Designing an antibody Fv against a Tenacibaculum DUF4369 protein

The site on this DUF4369 domain-containing protein from Tenacibaculum poses a mixed chemical problem. Its loops and strands present greasy side chains close to charged ones, so a binder has to cover nonpolar surface while accommodating groups that prefer water.

Target: MNKKLLLSIAFTILISSLGFSQKIKLKKGKVLVDGKEILKYEKRGLGTEITFYSLINDNEVADMKIEDNGTLHFQDDDYRKMFFSEDEIKIETSSFNGRGWKYVIKQLLKSKVLNIKGEIDYERLKKFAKKHDENITNRTVRF

Starting Fv: VH: QITLKESGPTLVKPTQTLTLTCTFSGFSLSDNNLGVSWIRQPPGKALEWLALIYENDQTVNNPSLKSRLTVTKDTSKNQVVLTMTNMDPVDTATYYCARSYYRQLFDYWGQGTLVTVSS VL: DIQMTQSPSSLSTSVGDRVTITCRASQGIDSLLAWYQQKPGKAPKLLIYESDSPHSGVASRFSGSGSGTDFTFTISSLQPEDVATYFCQQTRRPPGTFGQGTKLEIK

Here is the predicted structure of the unmutated complex.
């Protein structure tokens, strides 16, 4: 691997790292990114469900729920149902098992599905869904 | 109103088996993400989670104690029962039952019962 | 097991003061940390879950922050009824281990 390729890889890694070192807080019904409010939220079930709302019009942006499959194997077969309301895209994923909602928000910002204006990018959401959707609910009925 | 209450012996001799009953009201284990845990606190020491039971009778035991612990339930009586074998003086503690929510959050606790293990 | 270390072990301060208690995990637990209050002779009471989310009915003077391994619990203005021992608990992985506690007293 030549020096020019190594410098390009290092530059790309540095840019990505800088773009994703955002501080996320969930405080008093607001999602804050580096101190800026970008969404409203409501947690239910001691944090097993969270709904995000637009700051502008209070429309539902996304609704997300941790599903416990009724087993006692801690986090082994848990998954999250993520519904993005405007685009009507459902994602069922175990990718974030054992992580909190701040981590999930960070991944949405990192993948640019969510921006600092609180908007959802449809093309990025489709790519994110392709990567993370495991179609868990429909596996037993795919026949 | 959600309540839990522990009942059972307060004095147990070494090597005996402890049986404690948790009677609860104001919620059902058939509700999603709910379970009942047993937690103990030796005098002056930290809380220690012992075991958890969910609606489907599956249990999770603390690995350090797993062979000594059995947890069962009677849904019709709103009861959860802890059985702990081969008691030793180091097991002297206040024993609590608590409603467990996903990821071992304990949002409602019983008042606790002190169990002393002594000859 | 993930070990939880609280600091300080005890604290004596005045009504109206700001109280800060810290908790450190032996490995990363994301934001999956809870805070409990235990008054003398009573069972613990859940105050904060997921590092900074208040449980229903918890007074606004109680707050939490932190992620990764370092966490802080704050009482913005100490009240007489806040005399208690405070515990953190990691909720990332079984067994959900507790800190040893911080005993809070009023001067």
């Amino acid at each position: 691997m030549n020096k020019k390729l190594l410098l390009s890889i290092a530059f790309t890694i540095l840019i990505s790292s800088l773009g994703f070192s955002q501080k996320i807080k969930l405080k008093k019904g607001k999602v804050l990114v580096d101190g800026k409010e970008i969404l409203k939220y409501e947690k239910r079930g001691l944090g097993t469900e969270i709904t995000f709302y637009s700051l502008i019009n209070d429309n539902e942006v996304a609704d997300m729920k941790i599903e416990d499959n009724g087993t006692l194997h801690f986090q082994d077969d848990d998954y999250r149902k993520m519904f993005f309301s405007e685009d009507e895209i459902k994602i069922e994923t175990s990718s974030f098992n054992g992580r909190g909602w701040k981590y999930v928000i960070k991944q949405l910002l990192k993948s640019k599905v969510l921006n600092i204006k609180g908007e959802i990018d449809y093309e990025r959401l489709k790519k994110f869904a392709k990567k993370h959707d495991e179609n868990i609910t429909n596996r037993t009925v795919r026949f | 109103q959600i309540t839990l209450k522990e009942s059972g012996p307060t004095l147990v001799k070494p090597t005996q088996t402890l049986t404690l009953t948790c009677t609860f009201s104001g919620f059902s284990l058939s509700d999603n993400n709910l379970g009942v845990s047993w937690i103990r606190q030796p005098p002056g020491k930290a809380l220690e989670w012992l075991a958890l039971i969910y609606e489907n009778d599956q249990t999770v035991n603390n690995p350090s104690l797993k062979s000594r612990l059995t947890v069962t339930k009677d849904t019709s009586k709103n009861q959860v029962v802890l059985t702990m074998t081969n008691m030793d003086p180091v097991d002297t503690a206040t024993y609590y039952c608590a409603r467990s929510y996903y990821r071992q959050l304990f949002d409602y606790w019983g008042q606790g019962t002190l169990v002393t293990v002594s000859s | 097991d993930i070990q939880m270390t609280q600091s300080p072990s005890s604290l004596s301060t005045s009504v109206g003061d700001r109280v800060t208690i810290t908790c450190r995990a032996s490995q990363g637990i994301d934001s999956l940390l809870a805070w409990y209050q235990q008054k003398p002779g009573k069972a613990p009471k859940l105050l904060i879950y997921e590092s900074d989310s208040p449980h229903s009915g918890v007074a606004s003077r109680f707050s939490g922050s932190g992620s990764g391994t370092d966490f802080t619990f704050t009482i913005s203005s100490l009240q007489p009824e806040d005399v208690a021992t405070y515990f953190c608990q990691q909720t990332r992985r079984p067994p959900g281990t507790f800190g040893q506690g911080t005993k809070l007293e009023i001067k």

All structures and binding outcomes here come from computation, and none is measured. Binder residues are marked HC (heavy chain) or LC (light chain), and unmarked residues belong to the target. Numbering runs sequentially along each chain. The baseline is the best design so far, initially the starting Fv.

1. Would LC Asp52Phe, in CDR-L2, bind the target better or worse than the baseline? Result: Far worse, by prediction. The aspartate forms a salt bridge with target Lys102, which a phenyl ring cannot replace, and the variant has no reliable modelled pose. Losing the charge pair is a likely cause, though the added bulk may contribute. LC Asp52 stays.

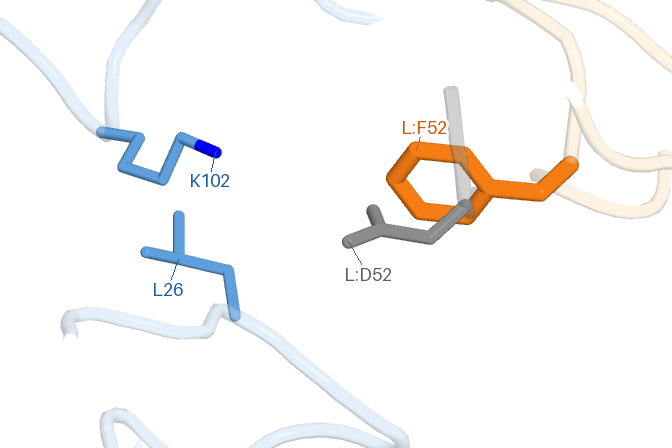
LC Asp52Phe, with the old side chain in gray, the new one in orange, and target Leu26 and Lys102 in blue. The close-ups each come from a single predicted structure, whose polar contacts are dashed; some don't hold up in repeat predictions, and the text doesn't count them.

2. Is HC Tyr54Asp, in CDR-H2, worse at binding than the baseline? Result: No, it is predicted to be about equivalent. The tyrosine rests against target Leu72, whereas the aspartate only grazes Gly70, Thr71 and Leu72. The tyrosine's net contribution therefore seems modest. The baseline is unchanged.

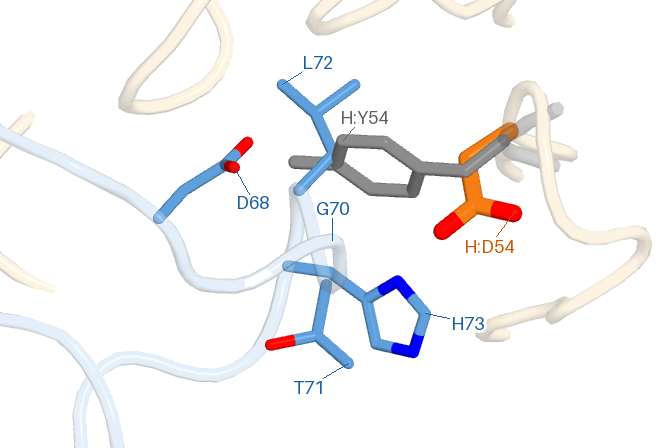
HC Tyr54Asp beside target Gly70, Thr71 and Leu72.

3. What does HC Tyr54Phe do to the strength of the complex? Result: It is predicted to strengthen it. Both rings lie against target Leu72, so the contacts alone do not explain the gain. Perhaps phenylalanine keeps the nonpolar contact that aspartate gives up, while avoiding the cost of partly burying a hydroxyl. This design becomes the baseline.

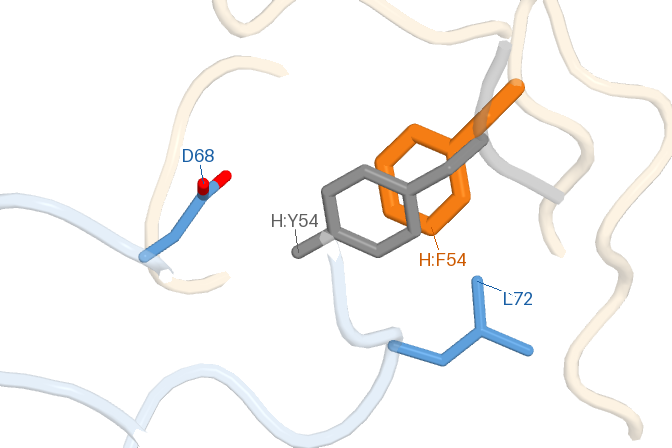
HC Tyr54Phe with target Asp68 and Leu72.

4. How does LC Asp30Arg, in CDR-L1, affect complex formation? Result: Complex formation is predicted to be strongly disfavoured. The aspartate lies against target Arg99, forms a salt bridge with it and hydrogen-bonds to the backbone of Gly100. The variant cannot be placed with confidence, plausibly because arginine turns that attraction into repulsion and removes a hydrogen-bond acceptor. The mutation is dropped.

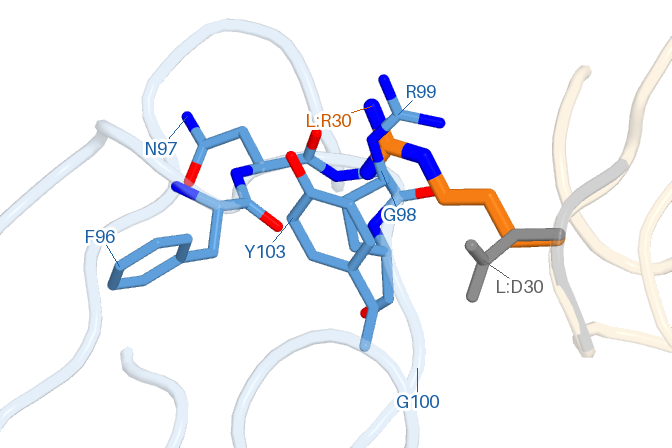
LC Asp30Arg laid onto the baseline pose, near target Gly98, Arg99 and Gly100.

5. Would LC Arg92Tyr, in CDR-L3, bind better or worse than the baseline? Result: Neither, as predicted binding is about the same. The arginine hydrogen-bonds to the backbone of target Gly98 but sits near the like charge of Arg99. Tyrosine only brushes Gln75 and Gly98. Elsewhere, HC Tyr101 gains a hydrogen bond to the Gly45 backbone, and LC Glu50 loses one to the Trp101 backbone. Gains and losses may cancel, and the baseline stands.

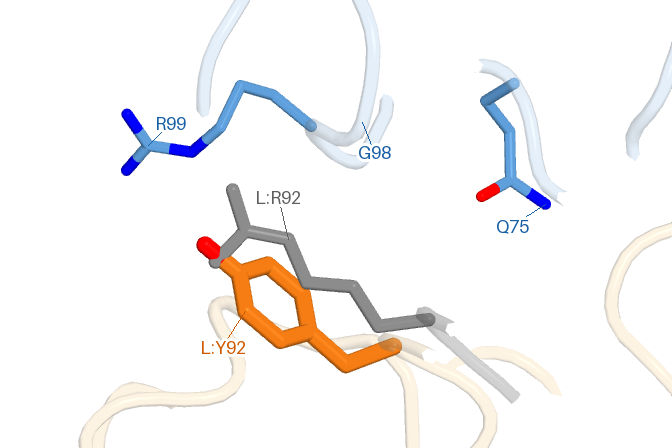
LC Arg92Tyr beside target Gln75, Gly98 and Arg99.

6. Is HC Phe54Ile worse at binding than the baseline? Result: No, the two are computed to be roughly equal. Isoleucine sits against target Leu72 as phenylalanine does. Taken with the tyrosine and aspartate designs, this suggests that nonpolar character matters more here than an aromatic ring. HC Phe54 is retained.

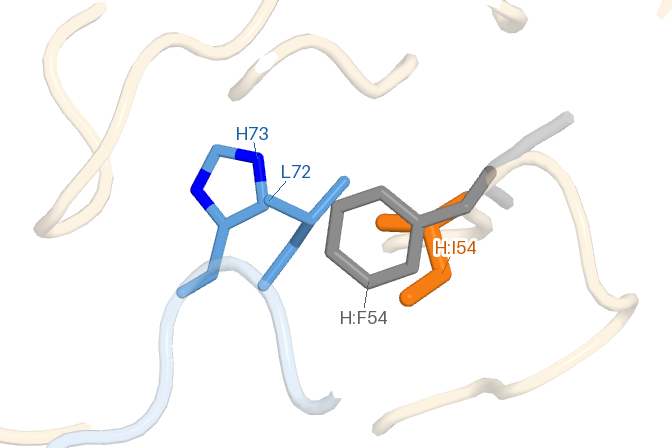
HC Phe54Ile with target Leu72 and His73.

7. What does the framework mutation LC Tyr49Glu do to the strength of the complex? Result: It is predicted to weaken it greatly. The tyrosine lies against target Lys43 and Leu46, and no dependable pose emerges with glutamate. Although a carboxylate could in principle pair with the lysine, it is probably a poor substitute for a broad ring covering the leucine. The tyrosine stays.

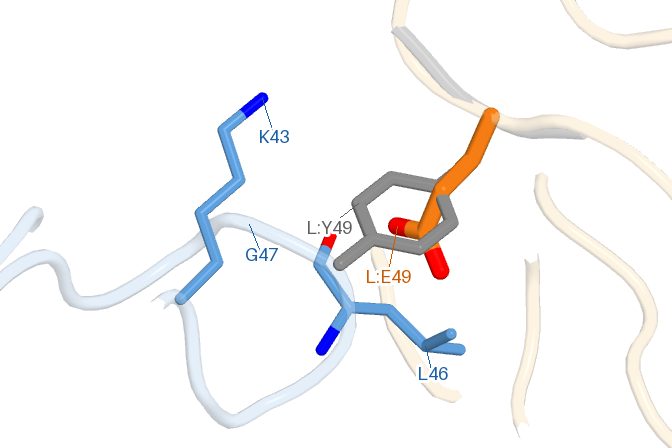
LC Tyr49Glu laid onto the baseline pose, with target Lys43, Leu46 and Gly47.

8. What is the outcome of LC Glu50Asp, in CDR-L2, for complex formation? Result: It is predicted to be disfavoured. Both acids form a salt bridge with target Lys43, but only glutamate also hydrogen-bonds to the Trp101 backbone. Aspartate, one methylene shorter, apparently cannot reach both. New contacts from HC Gln58 to Gly70 and Thr71, and from LC Arg92 to Gly98, do not make up the difference. LC Glu50 is kept.

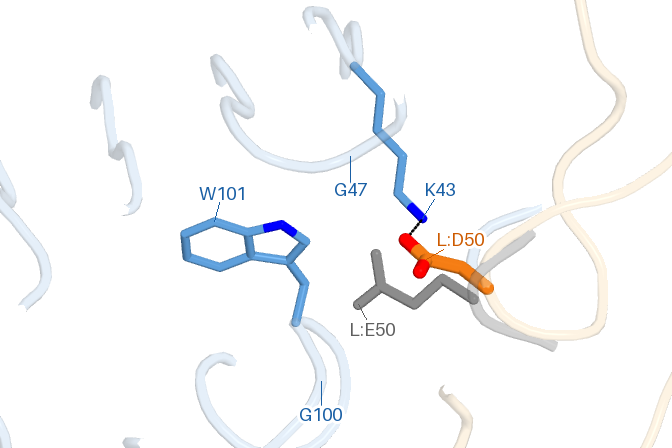
LC Glu50Asp near target Lys43, Gly100 and Trp101.

9. Would LC Leu32Lys, in CDR-L1, bind better or worse than the baseline? Result: Predicted binding is far worse. In the baseline the leucine only lightly touches target Gly98, Arg99 and Gly100, yet the lysine variant has no trustworthy pose. A positive charge brought close to Arg99 is one plausible cause. The mutation is set aside.

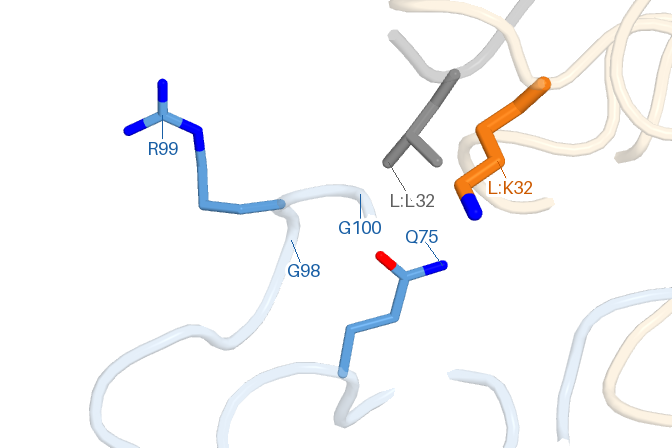
LC Leu32Lys beside target Gly98, Arg99 and Gly100.

10. Is LC Ser53Gly, in CDR-L2, worse at binding than the baseline? Result: Yes, it is predicted to be much worse. Serine hydrogen-bonds to target Lys43, while glycine makes no lasting contact. LC Asp52 also switches its salt bridge from Lys102 to Lys43 and meets Leu26, and the backbone of LC Gly66 gains a hydrogen bond to Lys102. The hydroxyl may help organize this polar network, and glycine may also loosen the loop. The serine remains.

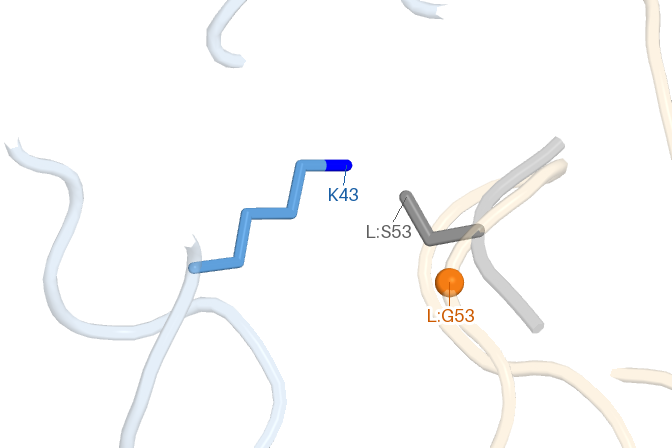
LC Ser53Gly with target Lys43.

11. What does HC Arg103Asp, in CDR-H3, do to the strength of the complex? Result: It weakens the modelled complex severely. The arginine lies against target Phe74, close to the like charge of Arg80. Reversing the charge might seem helpful, but the variant cannot be reliably positioned. The long side chain's packing may outweigh the repulsion, or aspartate may disturb the loop. The baseline holds.

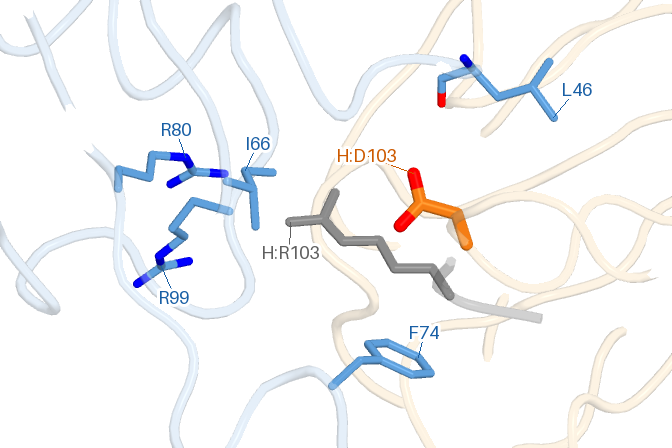
HC Arg103Asp laid onto the baseline pose, near target Phe74 and Arg80.

12. How does LC Leu32Val affect complex formation? Result: It is predicted to be heavily disfavoured. Leucine's light contacts with target Gly98, Arg99 and Gly100 do little to explain why this variant also lacks a convincing pose. Valine is uncharged, so repulsion cannot account for both mutations at this position. Leucine's particular shape may support the neighbouring binder loops, and it is retained.

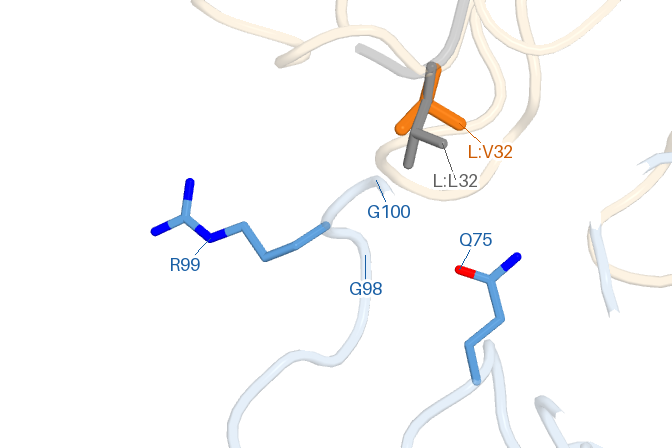
LC Leu32Val with target Gln75, Gly98, Arg99 and Gly100.

13. Would HC Asn33Phe, in CDR-H1, bind better or worse than the baseline? Result: Better, according to the prediction. Asparagine only skims target Thr48 and Asp68, whereas phenylalanine settles against Thr48 and Ile66. The ring probably covers nonpolar surface that the small amide leaves open. HC Tyr101 also gains a hydrogen bond to the Gly45 backbone, and the LC Gly66 backbone gains one to Lys102. This design, which still carries HC Phe54, becomes the baseline.

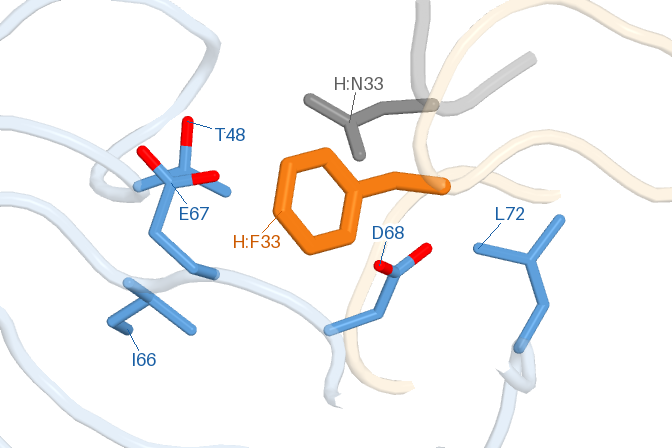
HC Asn33Phe beside target Thr48, Ile66 and Asp68.

14. Is HC Asn32Lys, also in CDR-H1, worse at binding than the baseline? Result: No, it is expected to bind about equally well. Asparagine has no persistent target contact, while lysine forms a salt bridge with Glu67 and leans on Asp68. However, HC Tyr101 loses its hydrogen bond to Gly45. That loss, or the cost of ordering and desolvating a flexible lysine, may offset the new pair. The mutation is not carried forward.

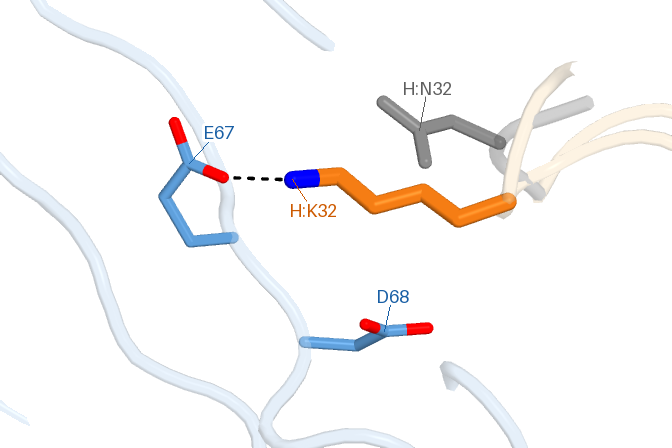
HC Asn32Lys with target Glu67 and Asp68.

15. What does HC Gln58Asn, in CDR-H2, do to the strength of the complex? Result: Nothing notable is predicted. Glutamine touches and hydrogen-bonds to target His73, and the shorter asparagine holds no steady contact. New packing elsewhere may compensate, with HC Leu52 meeting Leu72, HC Phe54 meeting Thr71 and HC Tyr102 meeting Asp68. The baseline is unchanged.

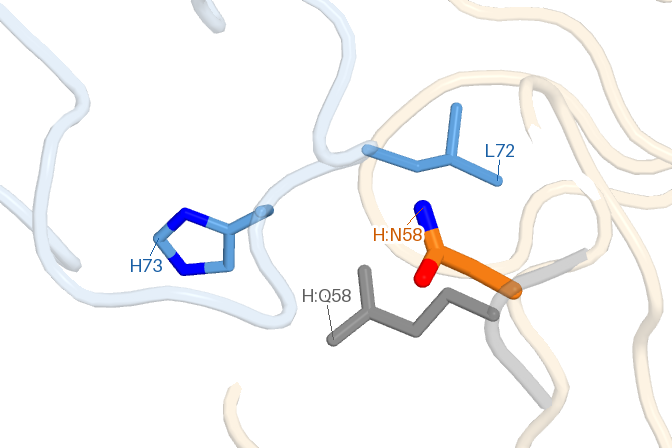
HC Gln58Asn near target Leu72 and His73.

The best design overall is HC Asn33Phe/Tyr54Phe, with the light chain unaltered. It is predicted to bind far better than the starting Fv, and its interface is modelled with confidence.

Final Fv: VH: QITLKESGPTLVKPTQTLTLTCTFSGFSLSDNFLGVSWIRQPPGKALEWLALIFENDQTVNNPSLKSRLTVTKDTSKNQVVLTMTNMDPVDTATYYCARSYYRQLFDYWGQGTLVTVSS VL: DIQMTQSPSSLSTSVGDRVTITCRASQGIDSLLAWYQQKPGKAPKLLIYESDSPHSGVASRFSGSGSGTDFTFTISSLQPEDVATYFCQQTRRPPGTFGQGTKLEIK

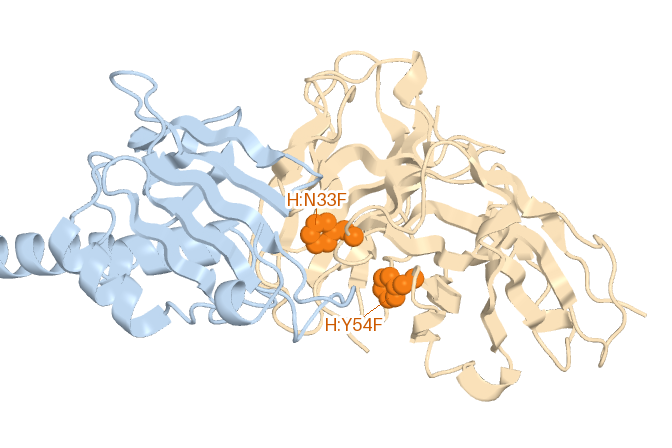
The whole final complex, with the target in pale blue, the binder in pale orange and the HC Asn33Phe/Tyr54Phe side chains as orange spheres.

The predictions favour a binder that meets this target's basic residues with well-placed acids: LC Asp30 for Arg99, LC Asp52 for Lys102, and LC Glu50, long enough to reach both Lys43 and the Trp101 backbone. Around them, they favour the hydroxyl of LC Ser53, the ring of LC Tyr49 over Lys43 and Leu46, and the shape of LC Leu32.

On the heavy chain, they favour nonpolar side chains, with phenylalanine at HC 33 against Thr48 and Ile66, and phenylalanine or isoleucine at HC 54 near Leu72, although that contact is not a steady one in the final model. HC Arg103 is preferred to aspartate despite nearby Arg80. HC Tyr101 and HC Tyr102 together cover Leu46, Thr48 and Ile66, while HC Leu52, HC Gln104 and LC Pro94 surround Phe74, but no mutation tests these positions.

The predictions argue against removing, reversing or shortening the light-chain acids, and against giving up packing merely because an opposite charge lies nearby. They are more tolerant of the mutations tried at HC 32, HC 58 and LC 92, where even an added salt bridge brings no clear gain.